Client: The target is the flagellar protein FliT from Bacillaceae: MSTLDSLFMVTEELLDLLSLPIEKEKREEAIERINSLLDSRDNLIADIKPPYTEKEKQLGAEIVRMNKIIDAKLAEIKLEIQTDLALVKKGKTISKKYTNPYQVGPADGMFFDKRK

The starting antibody Fv is: VH: QVQLVQSGAEVKKPGSSVKVSCKASGGLSNDDIISWVRQAPGQGLEYLGEVILVVDETNYNKKFKGRVTITADKSTSTAYMELSSLRSEDTAVYYCARGGYGLFGGLNALEYWGQGTMVTVSS VL: DVVMTQSPLSLPVTLGQPASISCRSSQSPSEITTKRSINWFQQRPGQSPRRLIYKLSNRASGVPDRFSGSGSGTDFTLKISRVEAEDVGVYYCMQSLQGQRTFGQGTKLEIK

This is the structural model for those sequences.
């Protein structure tokens, strides 16, 4: 299994995770899993080097397509969290604390996209 | 619980256009991909294309590129497929199908199907 | 362009007997990608298609466990362990690659 095969599988797992609704009571667990997958991708991307075969180029194109959806979905999750925080700020007595660094930091610029 | 309700049957002349609608009960969201598939009488299924709502992008079957336009309107929870320059061989039942981020036919791809819309092209 | 070739195109089966439908893809970009791109659909007479199998071998919600999918390389199989009367219809494989979805020609399953 090549490094690019591994990157594909981790990227697909991330896309599958983002394709299902995330229940609010499981949001922290989901964010931890998302960050773990992003870290794994960073490590794999560091080992990917040209030149590429035609099959590797095709596989890379599929990863790029998945990255577009992943980036859009991560932006949605960030917005949902920001919206929930704004509702708490407007006088709701229930405090929801989001401890995931994604909530306070940028989520854009996925490492695979930065290689371009 | 999720229902896709399509517009009614249409009879069209060659050279004209048809626009089929597909309304999603429960609404359309950025989680959705709406695909279109047709089936000529007595024939198999043929993919036309899809709209990916989260990125507002379309993919078209290369056979139909230039004649098929797929759109979605989240405010009315309705997706559309327009086929231009109609020919008699475009006579078919046209289906919409709903899924999620299943780019490789994954968990949610083409999971829920509409009832179909018969389009007849005749002079 | 992907071509999906099904066999047989017509499949008469005795009730209670097994059935097997083959599907072959013309394209093999990588084994991981190809296997994950395979779906099977059922279309009963007069009905819309229904998804049976996704990602090669996963049954969709509500699909009985007598349906199973398998395959390797470019060759994929849908099996019905014990055919029931309600299984009459046409079965389609589909491969999704790079934003394109290609159906096989269909296999008409009939009770003889």

Consultant: Every structure and binding outcome here is a computer prediction, with nothing measured in the laboratory.

Client: Numbering each chain sequentially, with H: for heavy, L: for light and no prefix for the target, how do L:Pro29Asn and L:Gly99Trp fare together?

Consultant: That design ranks worse than the start. L:Pro29 in CDR-L1 grazes target Lys55 and Gln58, while L:Gly99 in CDR-L3 just reaches Arg65. The variant cannot be placed reliably on FliT, so its contacts are unknown. Proline and glycine both influence loop shape, and either replacement could be responsible.

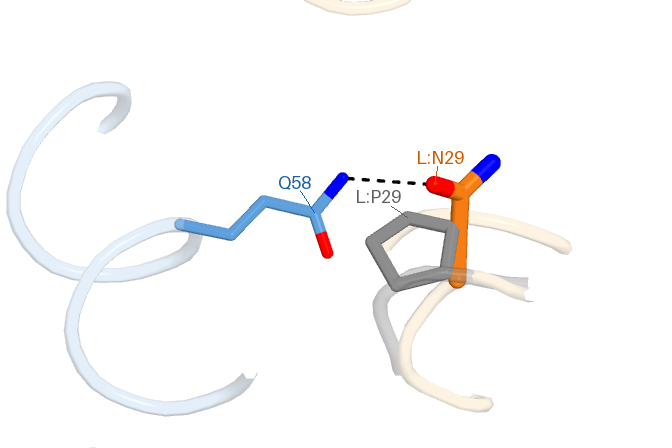
L:Pro29Asn near target Gln58, with the old side chain gray, the new one orange and target residues blue. These views use one predicted model apiece and draw its polar contacts as dashes; some don't hold up in repeat predictions, and the text doesn't count them.

Client: What about L:Ser30Asp?

Consultant: It is predicted to be damaging. This CDR-L1 serine lies at the edge of Leu59. No dependable pose emerges for the aspartate, but a negative charge may be unwelcome beside that hydrophobic side chain.

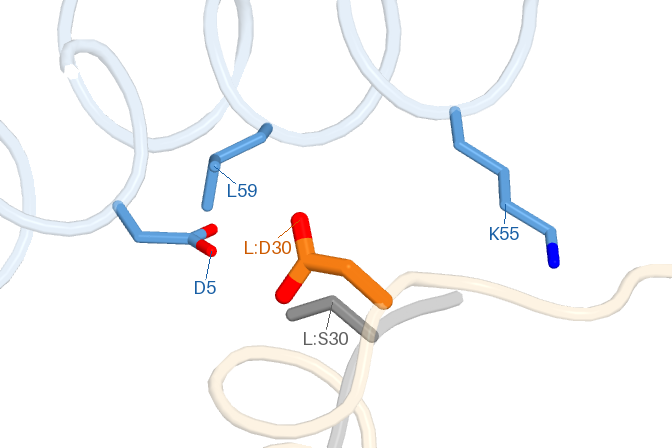
L:Ser30Asp with target Asp5, Lys55 and Leu59.

Client: And L:Gly99Trp on its own?

Consultant: It ranks worse, so the tryptophan is harmful even with L:Pro29 intact. Its placement is uncertain. Where glycine only brushes Arg65, there may be too little room for an indole ring, or the loop may need glycine's flexibility.

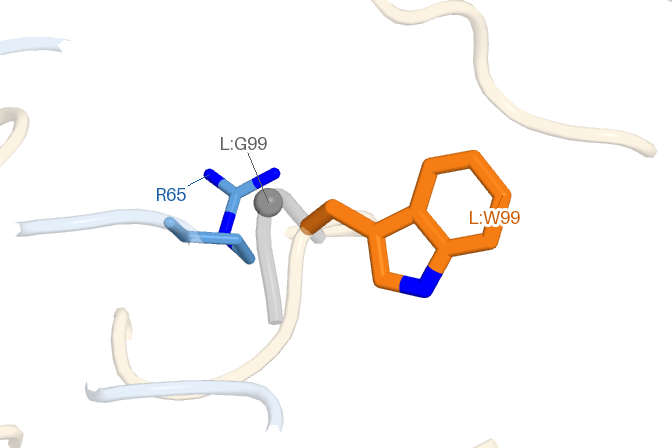
L:Gly99Trp beside target Arg65, with the variant laid onto the earlier design's pose.

Client: What happens with L:Lys55Asn plus L:Leu97Arg?

Consultant: The pair is predicted to be damaging. L:Lys55 in CDR-L2 forms salt bridges with Glu12 and Asp16, which neutral asparagine cannot reproduce. L:Leu97 in CDR-L3 lightly touches Glu62, but the new complex is too uncertain to say whether arginine pairs with it. Losing the lysine's charge is a plausible cause, though the mutations are not separated.

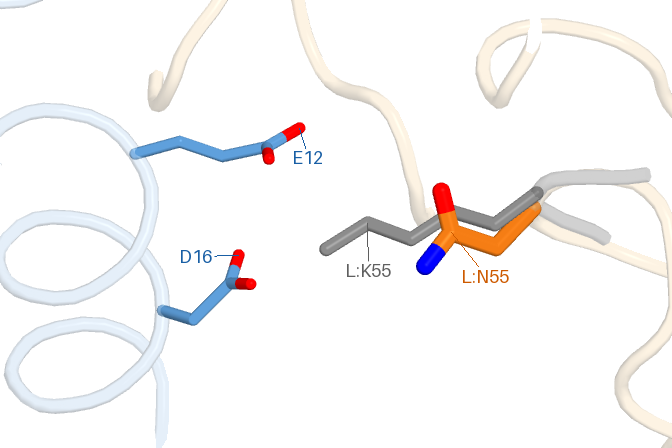
L:Lys55Asn with target Glu12 and Asp16, superimposed on the earlier design's pose.

Client: How does L:Ile32Leu compare?

Consultant: It ranks worse, and the start remains the working design. L:Ile32 in CDR-L1 rests against Asp5, Phe8 and Met9 on a target helix, whereas the leucine variant has no trustworthy pose. The two residues are equal in size and differ in branching, which suggests that shape matters here beyond hydrophobicity.

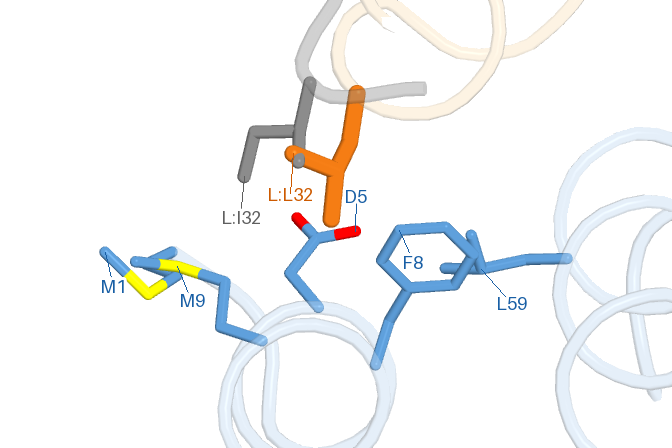
L:Ile32Leu among target Met1, Asp5, Phe8, Met9 and Leu59.

Client: On the heavy chain, what do H:Val55Leu and H:Tyr101Ile do?

Consultant: Together they are predicted to be advantageous, and both enter the working design. In CDR-H2, valine only skims Lys68, Ile69 and Ala72, while the longer leucine settles against Lys68 and Ile69. In CDR-H3, isoleucine keeps the tyrosine's contacts with Ser19, Ile69 and Lys73 but gives up Leu15. Aliphatic side chains seem to suit Ile69 and the hydrocarbon stems of the nearby lysines, although neither mutation can be credited alone.

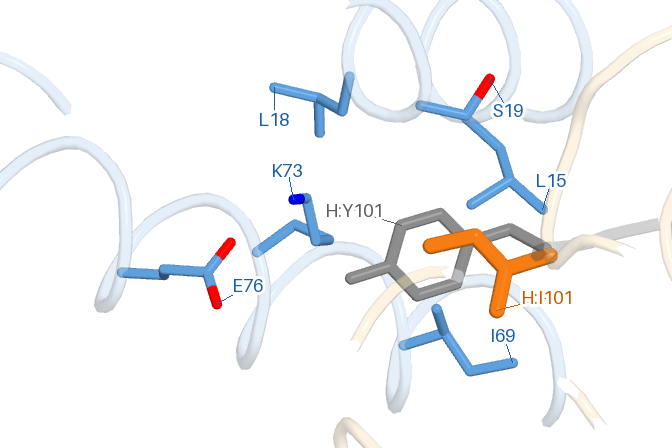
H:Tyr101Ile with target Leu15, Ser19, Ile69 and Lys73.

Client: What does L:Thr33Asp do to that design?

Consultant: It ranks far worse. The CDR-L1 threonine sits just within reach of Leu59 and Glu62. The variant's binding geometry is unresolved, but aspartate would probably face repulsion from the glutamate while offering little to the leucine.

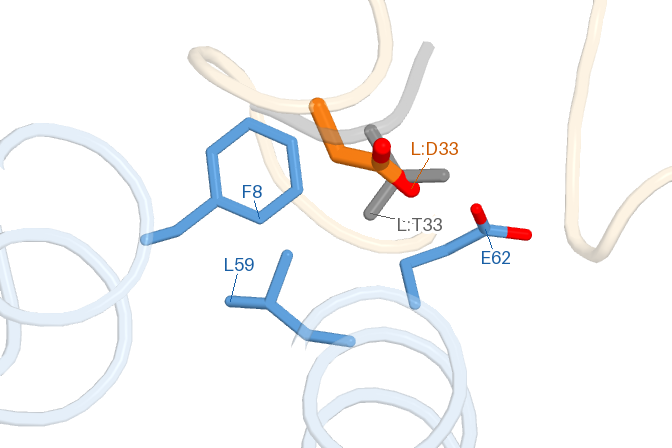
L:Thr33Asp near target Phe8, Leu59 and Glu62.

Client: And H:Asn30Tyr?

Consultant: This one is predicted to be severely damaging. H:Asn30 in CDR-H1 makes a hydrogen bond to Glu76. With no reliable model of the tyrosine complex, I can only infer that the much longer side chain cannot put its hydroxyl where the compact amide was.

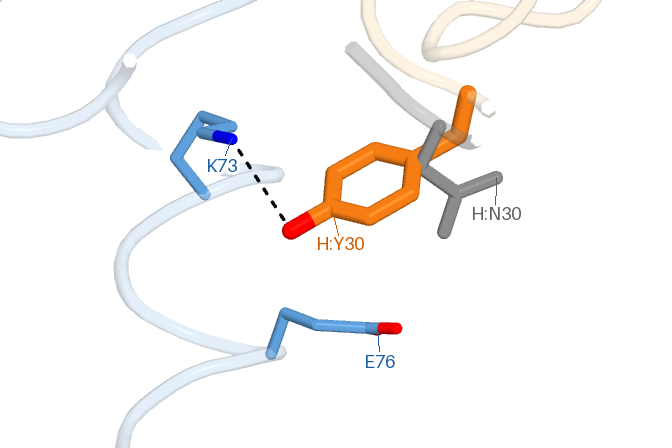
H:Asn30Tyr beside target Lys73 and Glu76.

Client: What about L:Thr33Leu?

Consultant: It ranks far better and joins the working design. Threonine's marginal contacts give way to leucine packing against Gln58, Leu59 and Glu62. Leucine probably fills a space lined by Leu59 and the methylene groups of the two polar residues. A preference for nonpolar bulk would also explain why aspartate does so poorly at the same position.

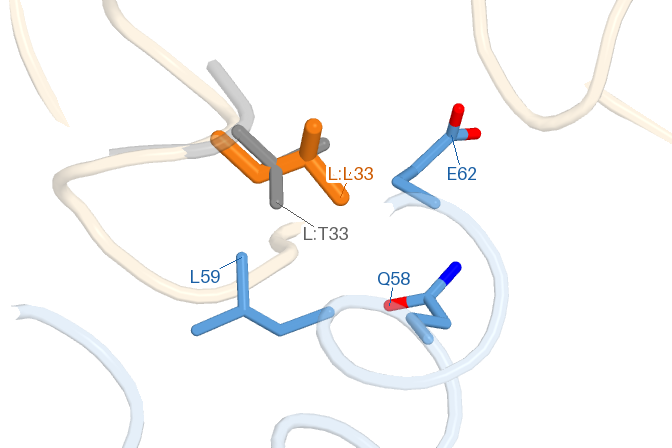
L:Thr33Leu with target Gln58, Leu59 and Glu62.

Client: How do H:Ile101Val and H:Gly102Asn fare?

Consultant: They are predicted to be damaging as a pair. Valine, shorter by a carbon, holds on to Ile69 but loses Ser19 and Lys73. Next door, glycine grazes Leu15, Asp16 and Ser19, and asparagine merely grazes the latter two. H:Ile52 also loses its packing against Ile69. Thinner packing may explain the result, but either mutation could contribute.

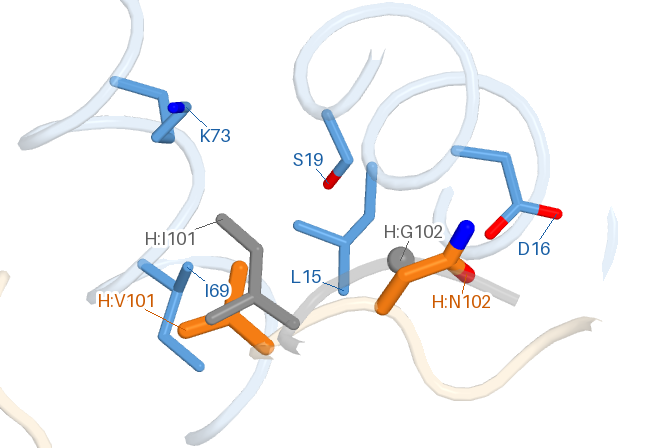
H:Ile101Val and H:Gly102Asn with target Leu15, Asp16, Ser19, Ile69 and Lys73.

Client: What is the effect of H:Leu55Ile?

Consultant: It is predicted to be tolerated, ranking about the same, so the working design keeps leucine. Both isomers lie against Lys68 and Ile69, suggesting that this site is forgiving about branching. A salt bridge from H:Glu50 to Arg65 disappears without an evident net cost.

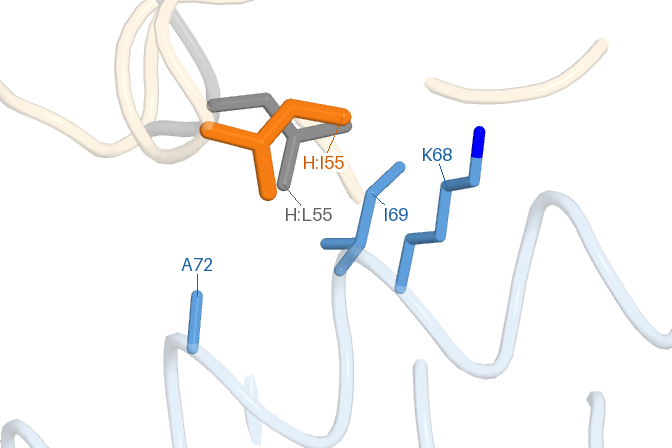
H:Leu55Ile beside target Lys68, Ile69 and Ala72.

Client: And at the neighbouring position, H:Val54Tyr?

Consultant: That design ranks far worse. Valine sits against the small Ala72. Tyrosine keeps that contact, extends to Lys73 and Glu76, and hydrogen bonds to Glu76. However, H:Asn30 loses its own bond to Glu76, H:Glu50 its bridge to Arg65, and H:Ile52 its packing on Ile69. The ring seems to gain its contacts by disturbing the surrounding interface.

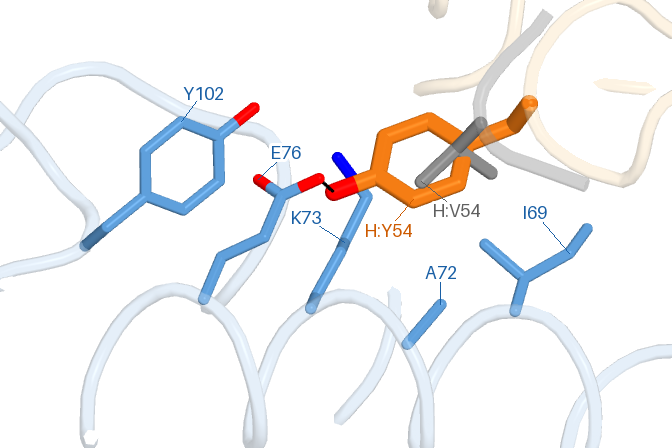
H:Val54Tyr with target Ile69, Ala72, Lys73, Glu76 and Tyr102.

Client: What comes of combining H:Leu103Gly with L:Arg36Ala?

Consultant: The combination is predicted to be advantageous and becomes the working design. H:Leu103 in CDR-H3 hardly meets Asp16, whereas glycine hydrogen bonds to it through the backbone. In CDR-L1, alanine retains the arginine's contact with Phe8 but surrenders its packing and salt bridge with Glu12.

Meanwhile, H:Phe104 gains packing against Phe8 and Glu12 and a backbone hydrogen bond to Arg65, although the H:Glu50 bridge and the H:Ile52 contact with Ile69 are lost. Trimming two large side chains may let CDR-H3 settle closer to the helices. How much each mutation contributes is unknown.

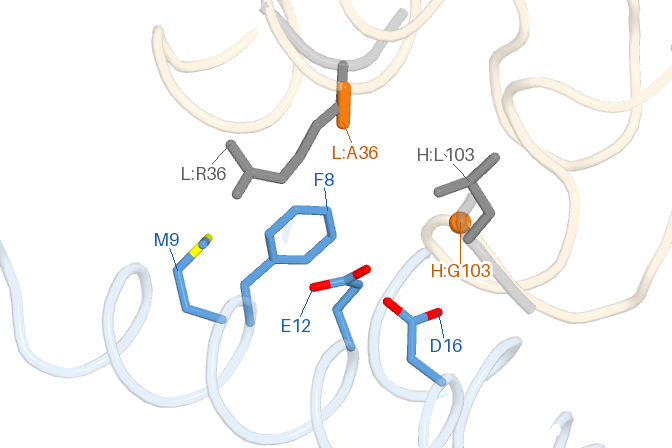
L:Arg36Ala and H:Leu103Gly with target Phe8, Met9, Glu12 and Asp16.

Client: How about H:Gly102Ala with L:Pro29Val?

Consultant: This ranks worse than the working design. The local contacts do not explain it: alanine skims Asp16 and Ser19 as glycine does, and valine skims target Lys55 and Gln58 as proline does. H:Phe104, however, loses its backbone bond to Arg65 and its packing on Met66, so one or both mutations may alter how the loops sit.

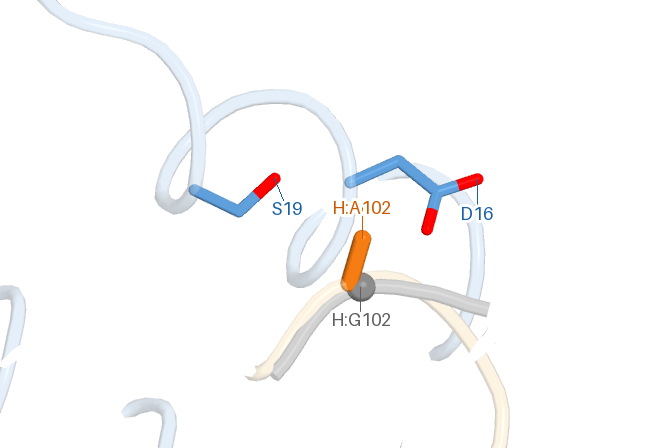
H:Gly102Ala near target Asp16 and Ser19.

Client: And H:Gly102Lys with L:Gln98Asn?

Consultant: These are predicted to be damaging together, and neither is kept. Lysine packs against Asp16, which glycine only brushes. In CDR-L3, the shorter asparagine preserves the backbone hydrogen bond to Glu62 but loses glutamine's contact with Ala61. H:Val54 loses its packing on Lys73, and H:Phe104 again loses its Arg65 bond and Met66 packing. Glycine at H:102 may help position CDR-H3, though it is never replaced alone.

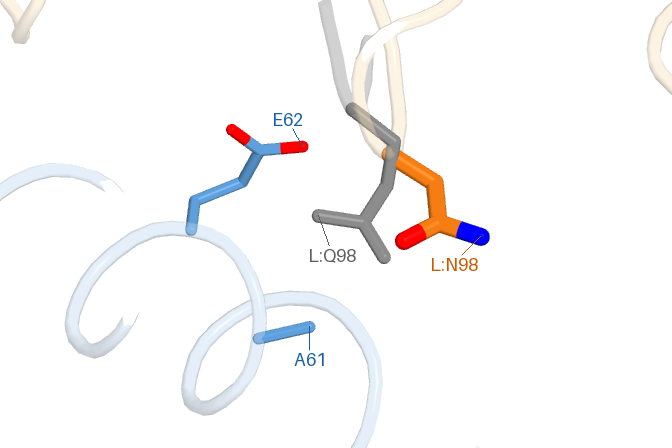
L:Gln98Asn beside target Ala61 and Glu62.

Client: Which design is best overall?

Consultant: The one carrying H:Val55Leu, H:Tyr101Ile, H:Leu103Gly, L:Thr33Leu and L:Arg36Ala. It ranks far better than the start, and its interface is predicted with confidence. Its sequence is: VH: QVQLVQSGAEVKKPGSSVKVSCKASGGLSNDDIISWVRQAPGQGLEYLGEVILVLDETNYNKKFKGRVTITADKSTSTAYMELSSLRSEDTAVYYCARGGIGGFGGLNALEYWGQGTMVTVSS VL: DVVMTQSPLSLPVTLGQPASISCRSSQSPSEILTKASINWFQQRPGQSPRRLIYKLSNRASGVPDRFSGSGSGTDFTLKISRVEAEDVGVYYCMQSLQGQRTFGQGTKLEIK

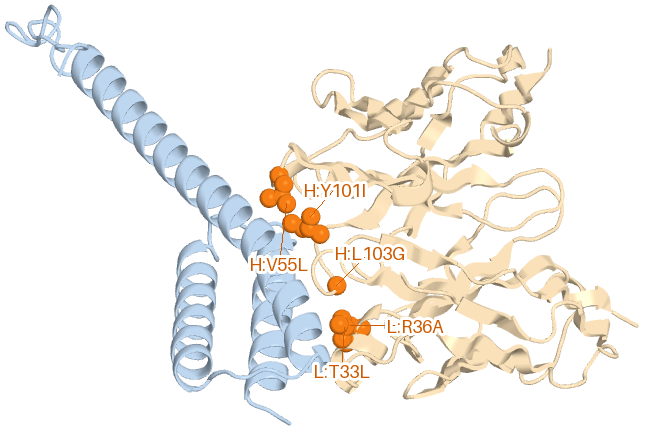
The whole final complex, with the target pale blue, the binder pale orange and side chains that differ from the start as orange spheres.

Client: So what does this target want from a binder?

Consultant: The predictions favor closely fitted hydrophobic side chains along its helices. L:Ile32 and L:Leu33 cover the patch around Phe8 and Leu59, and that leucine is the clearest gain from a single mutation. H:Phe104 spans Phe8, Met9, Glu12 and Met66. Around Ile69, the favored residues are isoleucine at H:101, which also reaches Leu15 in the best design, and leucine or isoleucine at H:55. A compact valine at H:54 suits Ala72.

Polar contacts surround this packing in the model. H:Asn30 hydrogen bonds to Glu76, and salt bridges join H:Asp31 to Lys73, H:Glu57 to Lys68 and L:Lys55 to Glu12. Backbone hydrogen bonds link CDR-H3 to Asp16 and Arg65, and L:Gln98 to Glu62. Small residues are favored at H:102, H:103 and L:36, though that evidence comes only from paired mutations.

The predictions disfavor aspartate at L:30 or L:33, large aromatic rings at H:30, H:54 or L:99, and even the change to leucine at L:32. They favor added contact when the neighbouring interactions largely survive it.